Redesigning a small binder for the bacterial stress protein CsbD

Target, general stress protein CsbD from Betaproteobacteria (possibly one domain of it): MTWDTIQGNWPHLTGQAKFRWDMLSGADLRSVAGDRGELSARIQERYGVSPEEAHAQVQNWEDSAHSSWLY
Starting binder, a 94-residue minibinder: MSEREEARELLRDALALARGEPVSPAVEERFRRILADPYEYQLAAFDIFDVALEEAPDEVIERLRAFFEARIPPGAEFQFRQLDPWLRERLRAR

The predicted pose of the binder on its target:
């Protein structure tokens, strides 16, 4: 799934994001609003990881994202 | 008010509604909006249960779960199907 698709479907993907990053609050997920950079920034903030590590986690999540997550 | 304290307030209001206790018109309006929108429903539930899992006994958590289950917005069955397993996994882990 491309990031354009993730952003366009963000309200249906917040559950999967919460499962992956349990420390992100509902308010965090709202503020992310499907923006890749904001997701990385929230992960860095909540988990105390480097930008490089956060980017790797987001990339791995994108690579795992499947259309079955939308239903 | 901190994000955590806002989530605590939301939890208290949801619990009052779940118990049929009177709430202010502002609280009624807030939950009407939350419970009408699948996205807001799920995000509010995450914030409420994040607090409840750390601070509340199982009985309160089950009552709040029942509150959300009884009030799934039209088209939010998907959001509840994500929420319920997430909550049950977290309950088992504590």
């Amino acid at each position: 799934m491309t990031w354009d698709t993730i952003q366009g479907n963000w309200p249906h993907l917040t559950g999967q994001a919460k499962f992956r990053w349990d420390m992100l609050s509902g308010a965090d997920l709202r503020s992310v609003a499907g923006d890749r950079g904001e997701l990385s920034a929230r992960i860095q903030e909540r988990y105390g990881v480097s930008p490089e590590e956060a980017h790797a986690q987001v990339q791995n999540w994108e690579d795992s994202a499947h259309s079955s997550w939308l239903y | 008010m901190s994000e955590r304290e806002e989530a605590r307030e939301l939890l208290r209001d949801a619990l009052a509604l779940a118990r049929g206790e009177p709430v202010s018109p502002a609280v009624e309006e807030r939950f009407r909006r939350i419970l009408a929108d699948p996205y807001e429903y799920q995000l509010a539930a995450f914030d409420i249960f994040d607090v409840a899992l750390e601070e509340a006994p199982d009985e309160v958590i089950e009552r709040l779960r029942a509150f959300f289950e009884a009030r799934i917005p039209p088209g939010a069955e998907f959001q509840f199907r994500q929420l319920d397993p997430w909550l049950r996994e977290r309950l088992r882990a504590r």

The binder sits on a mostly helical surface of CsbD. One stretch runs from Trp10 to Phe19, a second from Asp22 to Arg30, and Arg46 and the chain end from Trp69 to Tyr71 complete the site. It is a mixed surface, with greasy and aromatic side chains beside charged ones and some exposed backbone.

Three parts of the binder meet it. Glu3, in helix 1, reaches Ser25, Ala27 and Arg46 of the target. Helix 3 supplies Tyr39, Glu40, Gln42, Leu43, Phe46, Asp47 and Asp50. Helix 5 supplies Phe78, Gln82, Trp86 and Arg90. Each round below changed the best design so far and compared the result with it. All the structures, and all the verdicts on binding, were computed; nothing here was measured in a laboratory.

The first round put arginine in place of Phe78, in helix 5. The phenylalanine had rested against the target's His12, Trp69, Leu70 and Tyr71. With arginine there, the binder likely ranked above the starting design, so the mutation was kept. Arg78 gave up most of the aromatic contact but hydrogen-bonded to both the side chain and the backbone of His12. A likely reason is that arginine can form hydrogen bonds and phenylalanine's side chain cannot.

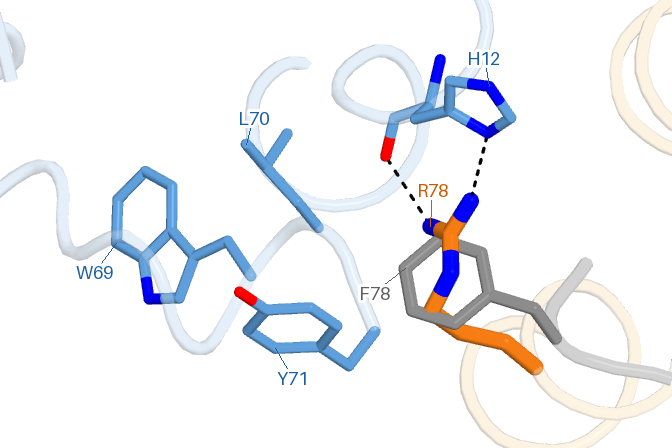
Phe78 to arginine, with the old side chain in gray, the new one in orange and the target's His12, Trp69, Leu70 and Tyr71 in blue. Only one of the repeated predictions is pictured each time, with dashes for its possible hydrogen bonds; some don't hold up in repeat predictions, and the text doesn't count them.

The next round turned to helix 3, with tyrosine in place of Phe46. This phenylalanine lay against the target's Gly15 and Lys18. The consequence for binding was a predicted loss, and Phe46 stayed. The contacts do not explain it: Tyr46 still touched Gly15 and Lys18, and Arg78 even gained a hydrogen bond to the backbone of Tyr71. Perhaps the added polar hydroxyl suited this spot poorly.

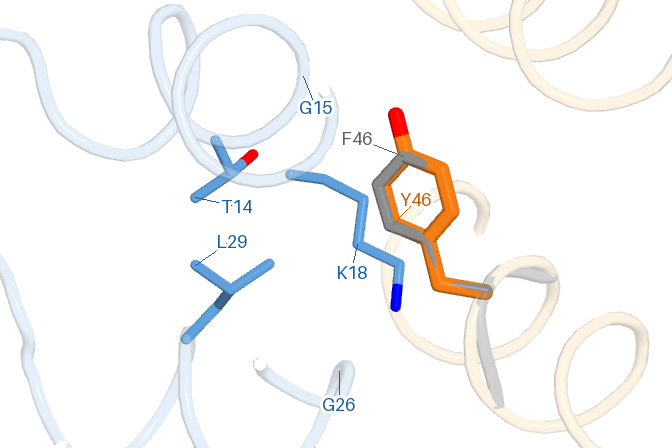
Phe46 to tyrosine, near Thr14, Gly15, Lys18, Gly26 and Leu29 of the target.

Then came three mutations at once: methionine in place of Glu3, leucine in place of Tyr39 and glutamate in place of Asp47. Glu3 formed a salt bridge with the target's Arg46 and a hydrogen bond with Ser25, and touched Ala27, though it also sat near the like-charged Asp28. Tyr39 touched Pro11 and Thr14, and Asp47 hydrogen-bonded to the backbone of Gly26 and Ala27. Consider the three together: they were predicted to worsen binding by a large margin, and none was kept. Met3 only grazed Ala27, Leu39 kept Pro11 but lost Thr14, and Glu47 held all of Asp47's contacts. The lost polar contacts of Glu3 may have contributed, but the round cannot separate the three.

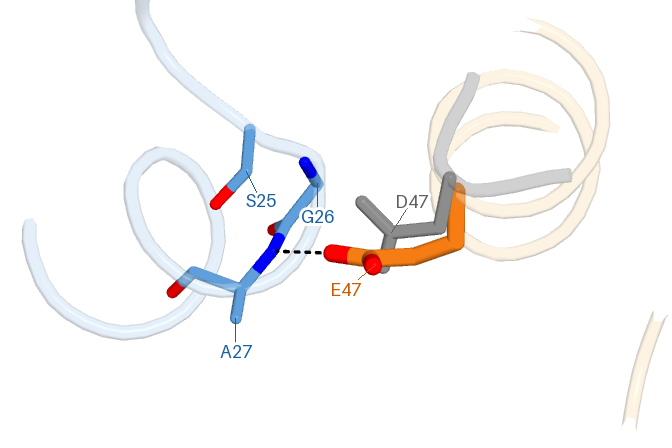
Asp47 to glutamate, near Ser25, Gly26 and Ala27 of the target.

Another triple change followed in helix 5: glutamate in place of Gln79, glutamate in place of Asp84 and alanine in place of Pro85. Gln79 had only brushed Pro11 and His12, and the other two had no lasting contact with the target. The modeled complex suggested that the trio tightened binding relative to the best design so far, and all three were kept. Glu79 still skimmed His12 and Glu84 touched nothing, while Ala85 now rested against the target's Phe19. That new nonpolar contact may have helped, though the gain belongs to the set.

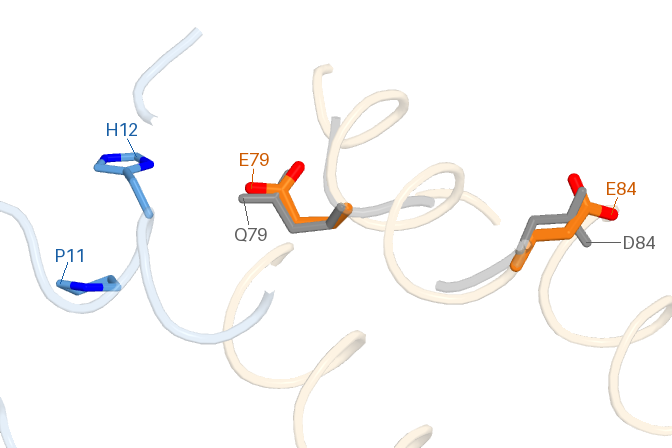
Gln79 to glutamate and Asp84 to glutamate, near Pro11 and His12 of the target.

The following round placed asparagine at Leu43, in the middle of helix 3, where leucine touched the target's Thr14, Gly26, Leu29 and Arg30. The binder bearing Asn43 was predicted to engage the target far less tightly than the best design so far, so Leu43 was retained. The model could no longer place the binder with confidence, so there are no new contacts to read. A polar side chain probably fits poorly where leucine had nonpolar contact.

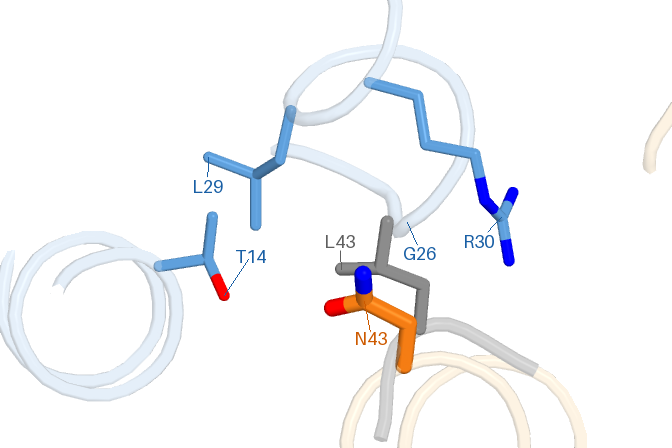
Leu43 to asparagine, near Thr14, Gly26, Leu29 and Arg30 of the target.

Next, phenylalanine replaced Leu35, a helix 2 residue with no lasting contact with the target. Following this mutation, the complex showed essentially unchanged predicted binding, and the design was left as it was. Phe35 made no lasting contact either, which fits the flat result.

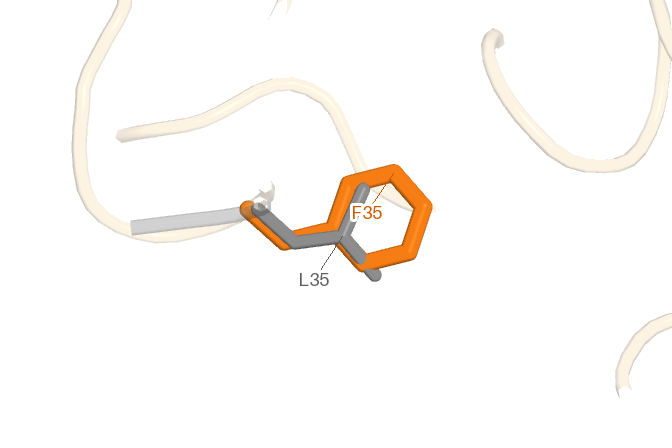
Leu35 to phenylalanine, with no target residue close enough to be drawn.

Glu3 was then changed alone, to leucine. As before, the glutamate had its salt bridge with Arg46, its hydrogen bond with Ser25, its contact with Ala27 and its uneasy closeness to Asp28. With leucine there, the binder likely ranked alongside the best design so far, and Glu3 stayed. Leu3 kept only Ala27, and Ala85 lost its touch on Phe19. Losing the polar contacts may have been offset by removing the repulsion from Asp28.

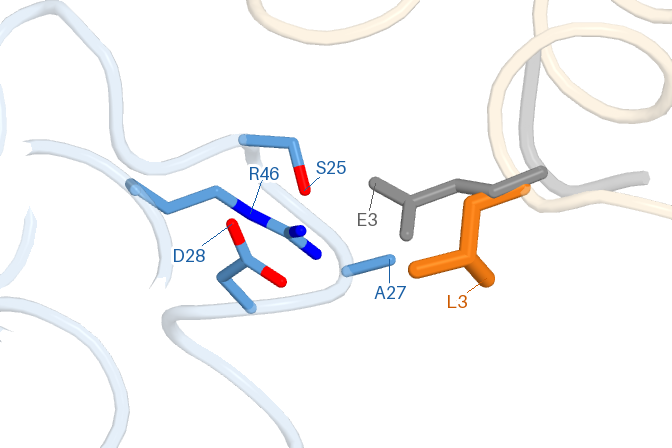
Glu3 to leucine, near Ser25, Ala27, Asp28 and Arg46 of the target.

Histidine in place of Gln42 came next. This helix 3 glutamine hydrogen-bonded to the side chain of Thr14 and the backbone of Gly15. For binding, the predicted consequence was a loss, and the glutamine was kept. His42 merely grazed the same two residues, and Tyr39 lost its contact with Thr14. The missing hydrogen bonds are the likeliest cause.

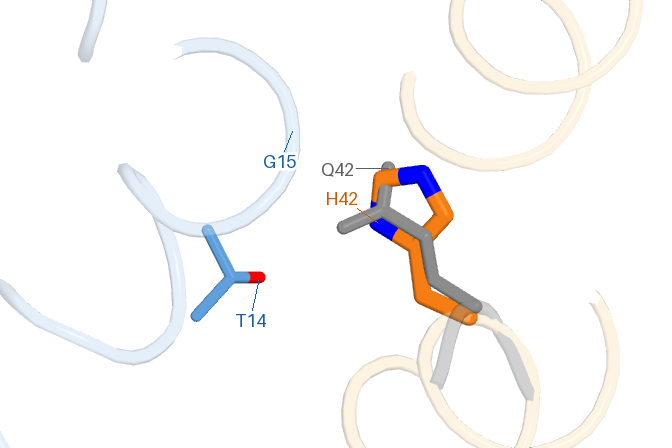
Gln42 to histidine, near Thr14 and Gly15 of the target.

Position 46 returned with leucine in place of Phe46, which by now touched Leu29 as well as Gly15 and Lys18. This mutation was predicted to worsen binding greatly, and it was not adopted. Leu46 reached only Lys18. Elsewhere, Glu3 lost its salt bridge with Arg46, Asp47 lost its hydrogen bond to the backbone of Ala27, and Arg78 shifted from the backbone of His12 to that of Ser68 and Leu70, also touching Trp69. Leucine is smaller than phenylalanine and has no ring, so it probably filled this spot less well.

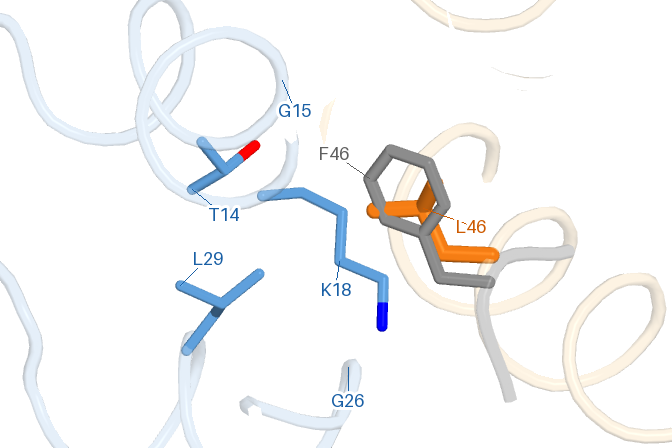
Phe46 to leucine, near Thr14, Gly15, Lys18, Gly26 and Leu29 of the target.

Proline was then tried in place of Arg78. The arginine now hydrogen-bonded to His12, through both side chain and backbone, and to the backbone of Trp69, while also touching Tyr71. The modeled complex suggested that proline loosened binding, and Arg78 remained. Pro78 had no lasting contact with the target. Its short, uncharged side chain cannot replace arginine's hydrogen bonds, which probably accounts for the loss.

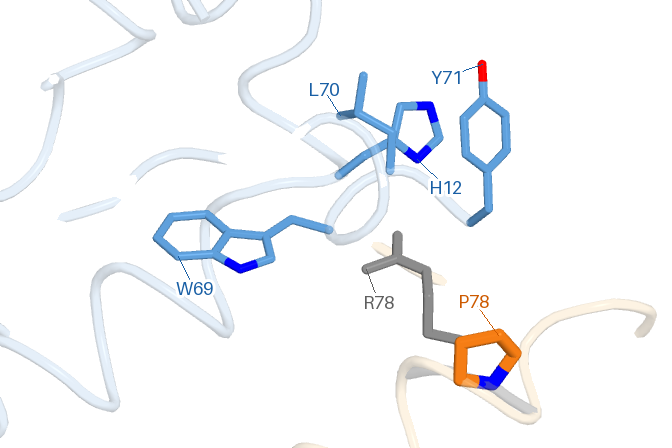
Arg78 to proline, near His12, Trp69, Leu70 and Tyr71 of the target.

Three helix 3 mutations were then combined: lysine in place of Glu40, valine in place of Leu43 and leucine in place of Phe46. Glu40 formed a salt bridge with the target's Arg30, Leu43 touched Thr14, Gly26, Leu29 and Arg30, and Phe46 touched Gly15, Lys18 and Leu29. The binder bearing all three was predicted to engage the target far less tightly than the best design so far, and none was kept. No trustworthy placement emerged, so no contacts can be compared. Lysine would set a positive charge facing Arg30, one plausible problem among three inseparable changes.

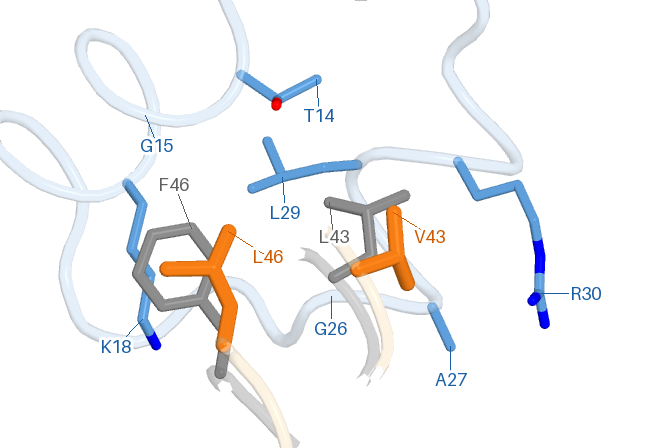
Leu43 to valine and Phe46 to leucine, near Thr14, Gly15, Lys18, Gly26, Ala27, Leu29 and Arg30 of the target.

A further trio put valine in place of Glu3, isoleucine in place of Phe46 and glutamate in place of Gln82. Glu3 and Phe46 had the contacts already described, while Gln82, in helix 5, skimmed Gly15, Gln16 and Phe19. Following these mutations, the complex showed severely impaired predicted binding, and the set was dropped. Val3 kept Ala27, Ile46 kept only Lys18, and Glu82 skimmed Gly15, Gln16 and Trp69. The reduced contact at position 46 is a reasonable suspect, but not an isolated one.

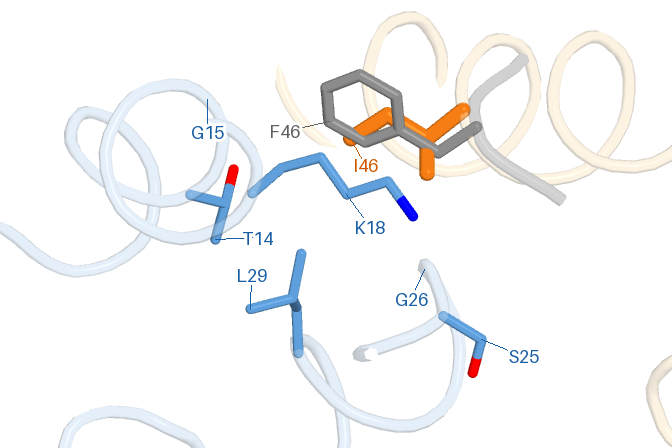
Phe46 to isoleucine, near Thr14, Gly15, Lys18, Ser25, Gly26 and Leu29 of the target.

Tyrosine in place of Glu40 followed, on its own. The glutamate's one contact was the salt bridge with Arg30. With tyrosine there, the binder likely ranked below the best design so far, and Glu40 stayed. Tyr40 made no lasting contact. Tyrosine carries no negative charge to pair with Arg30, which probably explains the drop.

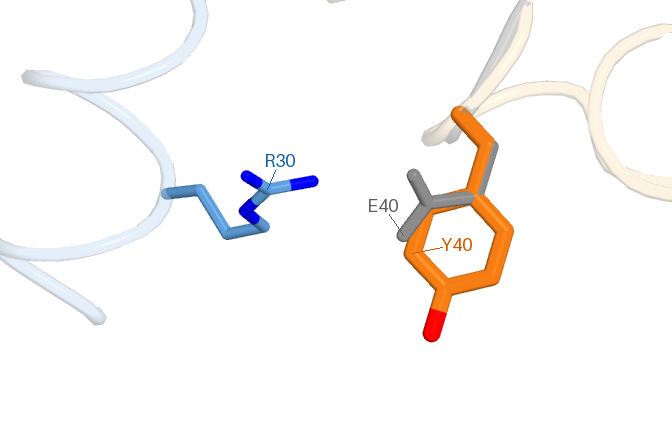
Glu40 to tyrosine, near Arg30 of the target.

Glutamate in place of Gln82 was next tested alone, the glutamine still only skimming Gly15, Gln16 and Phe19. For binding, the predicted consequence was an improvement, and Glu82 was kept. It rested more firmly against Phe19, and Arg78 exchanged its hydrogen bond to the backbone of Trp69 for one to that of Leu70, which it also touched. These shifts are small and do not fully explain the gain.

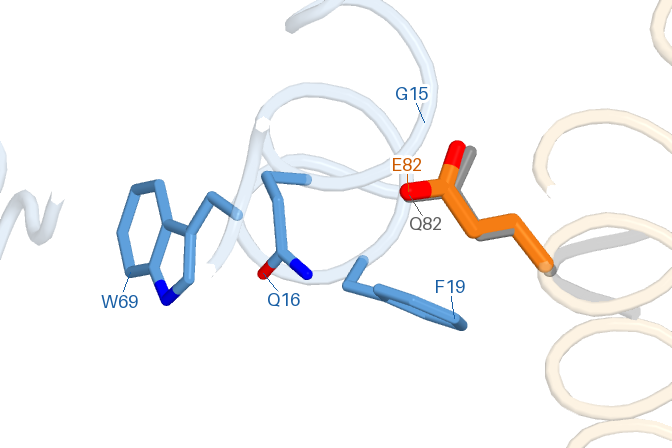
Gln82 to glutamate, near Gly15, Gln16, Phe19 and Trp69 of the target.

The next set was lysine in place of Arg78, leucine in place of Glu79 and leucine in place of Ala85. Arg78 hydrogen-bonded to His12 and to the backbone of His12 and Leu70, and touched Tyr71; Glu79 grazed His12; Ala85 rested against Phe19. Together these mutations were predicted to worsen binding, and all three were set aside. Lys78 bonded to the backbone of Trp69 and touched Leu70 and Tyr71, but lost His12. Leu79 grazed Pro11, Leu85 only skimmed Phe19, and Tyr39 gained Trp10. The loss of His12 may matter, though the three were not separated.

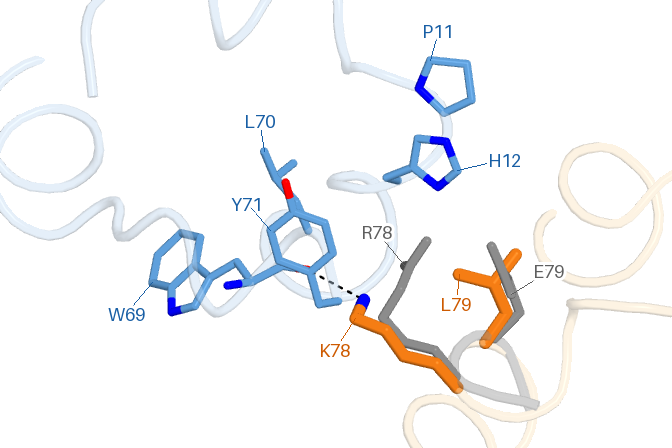
Arg78 to lysine and Glu79 to leucine, near Pro11, His12, Trp69, Leu70 and Tyr71 of the target.

Glutamate then took the place of Arg78, whose contacts with His12, Leu70 and Tyr71 were unchanged. The modeled complex suggested that this loosened binding, and the arginine stayed. Glu78 had no lasting contact with the target. Reversing the charge evidently did not preserve arginine's hydrogen bonds, the likely reason for the loss.

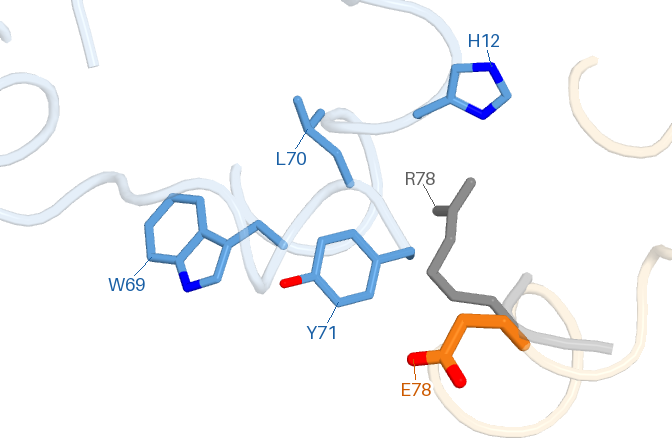
Arg78 to glutamate, near His12, Trp69, Leu70 and Tyr71 of the target.

That was the last round. The best design overall carries Arg78, Glu79, Glu82, Glu84 and Ala85, and is predicted to bind far better than the starting design: MSEREEARELLRDALALARGEPVSPAVEERFRRILADPYEYQLAAFDIFDVALEEAPDEVIERLRAFFEARIPPGAEREFRELEAWLRERLRAR

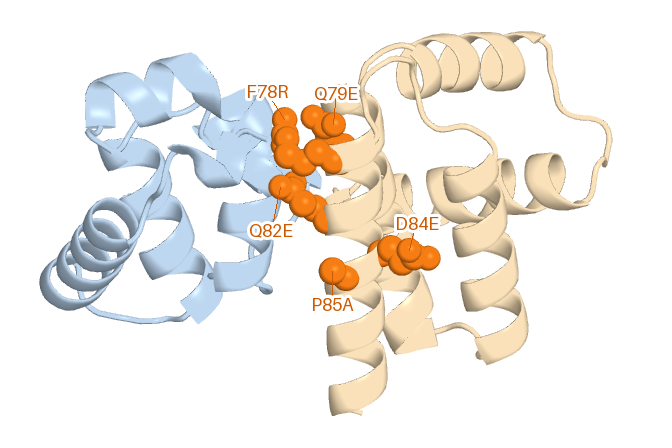
The whole final complex, with the target in pale blue, the binder in pale orange and the side chains that differ from the start as orange spheres.

For this target, the predictions favor a helix 3 with a greasy core and polar neighbors. Position 46 wants phenylalanine: tyrosine and leucine each lost ground alone, and isoleucine fared badly in a set. Position 43 wants leucine; asparagine was very costly, and valine failed only in company. Glutamate at 40 suits Arg30, and glutamine at 42 suits Thr14 and Gly15.

In helix 5, position 78 wants a long side chain that can hydrogen-bond around His12 and the chain end. Arginine outdid phenylalanine, proline and glutamate there, while lysine was tried only in a set. Glutamate at 82 is favored over glutamine, and a small alanine at 85 looks suitable, though it was never tested alone. Position 3 appears tolerant, since leucine matched glutamate. Asp50, Trp86 and Arg90 also touch the target but were never varied, so their worth remains open. Above all, the predictions advise against shrinking or adding polarity to the greasy center of helix 3, and against giving up the charge at 40 or the hydrogen bonds at 42 and 78.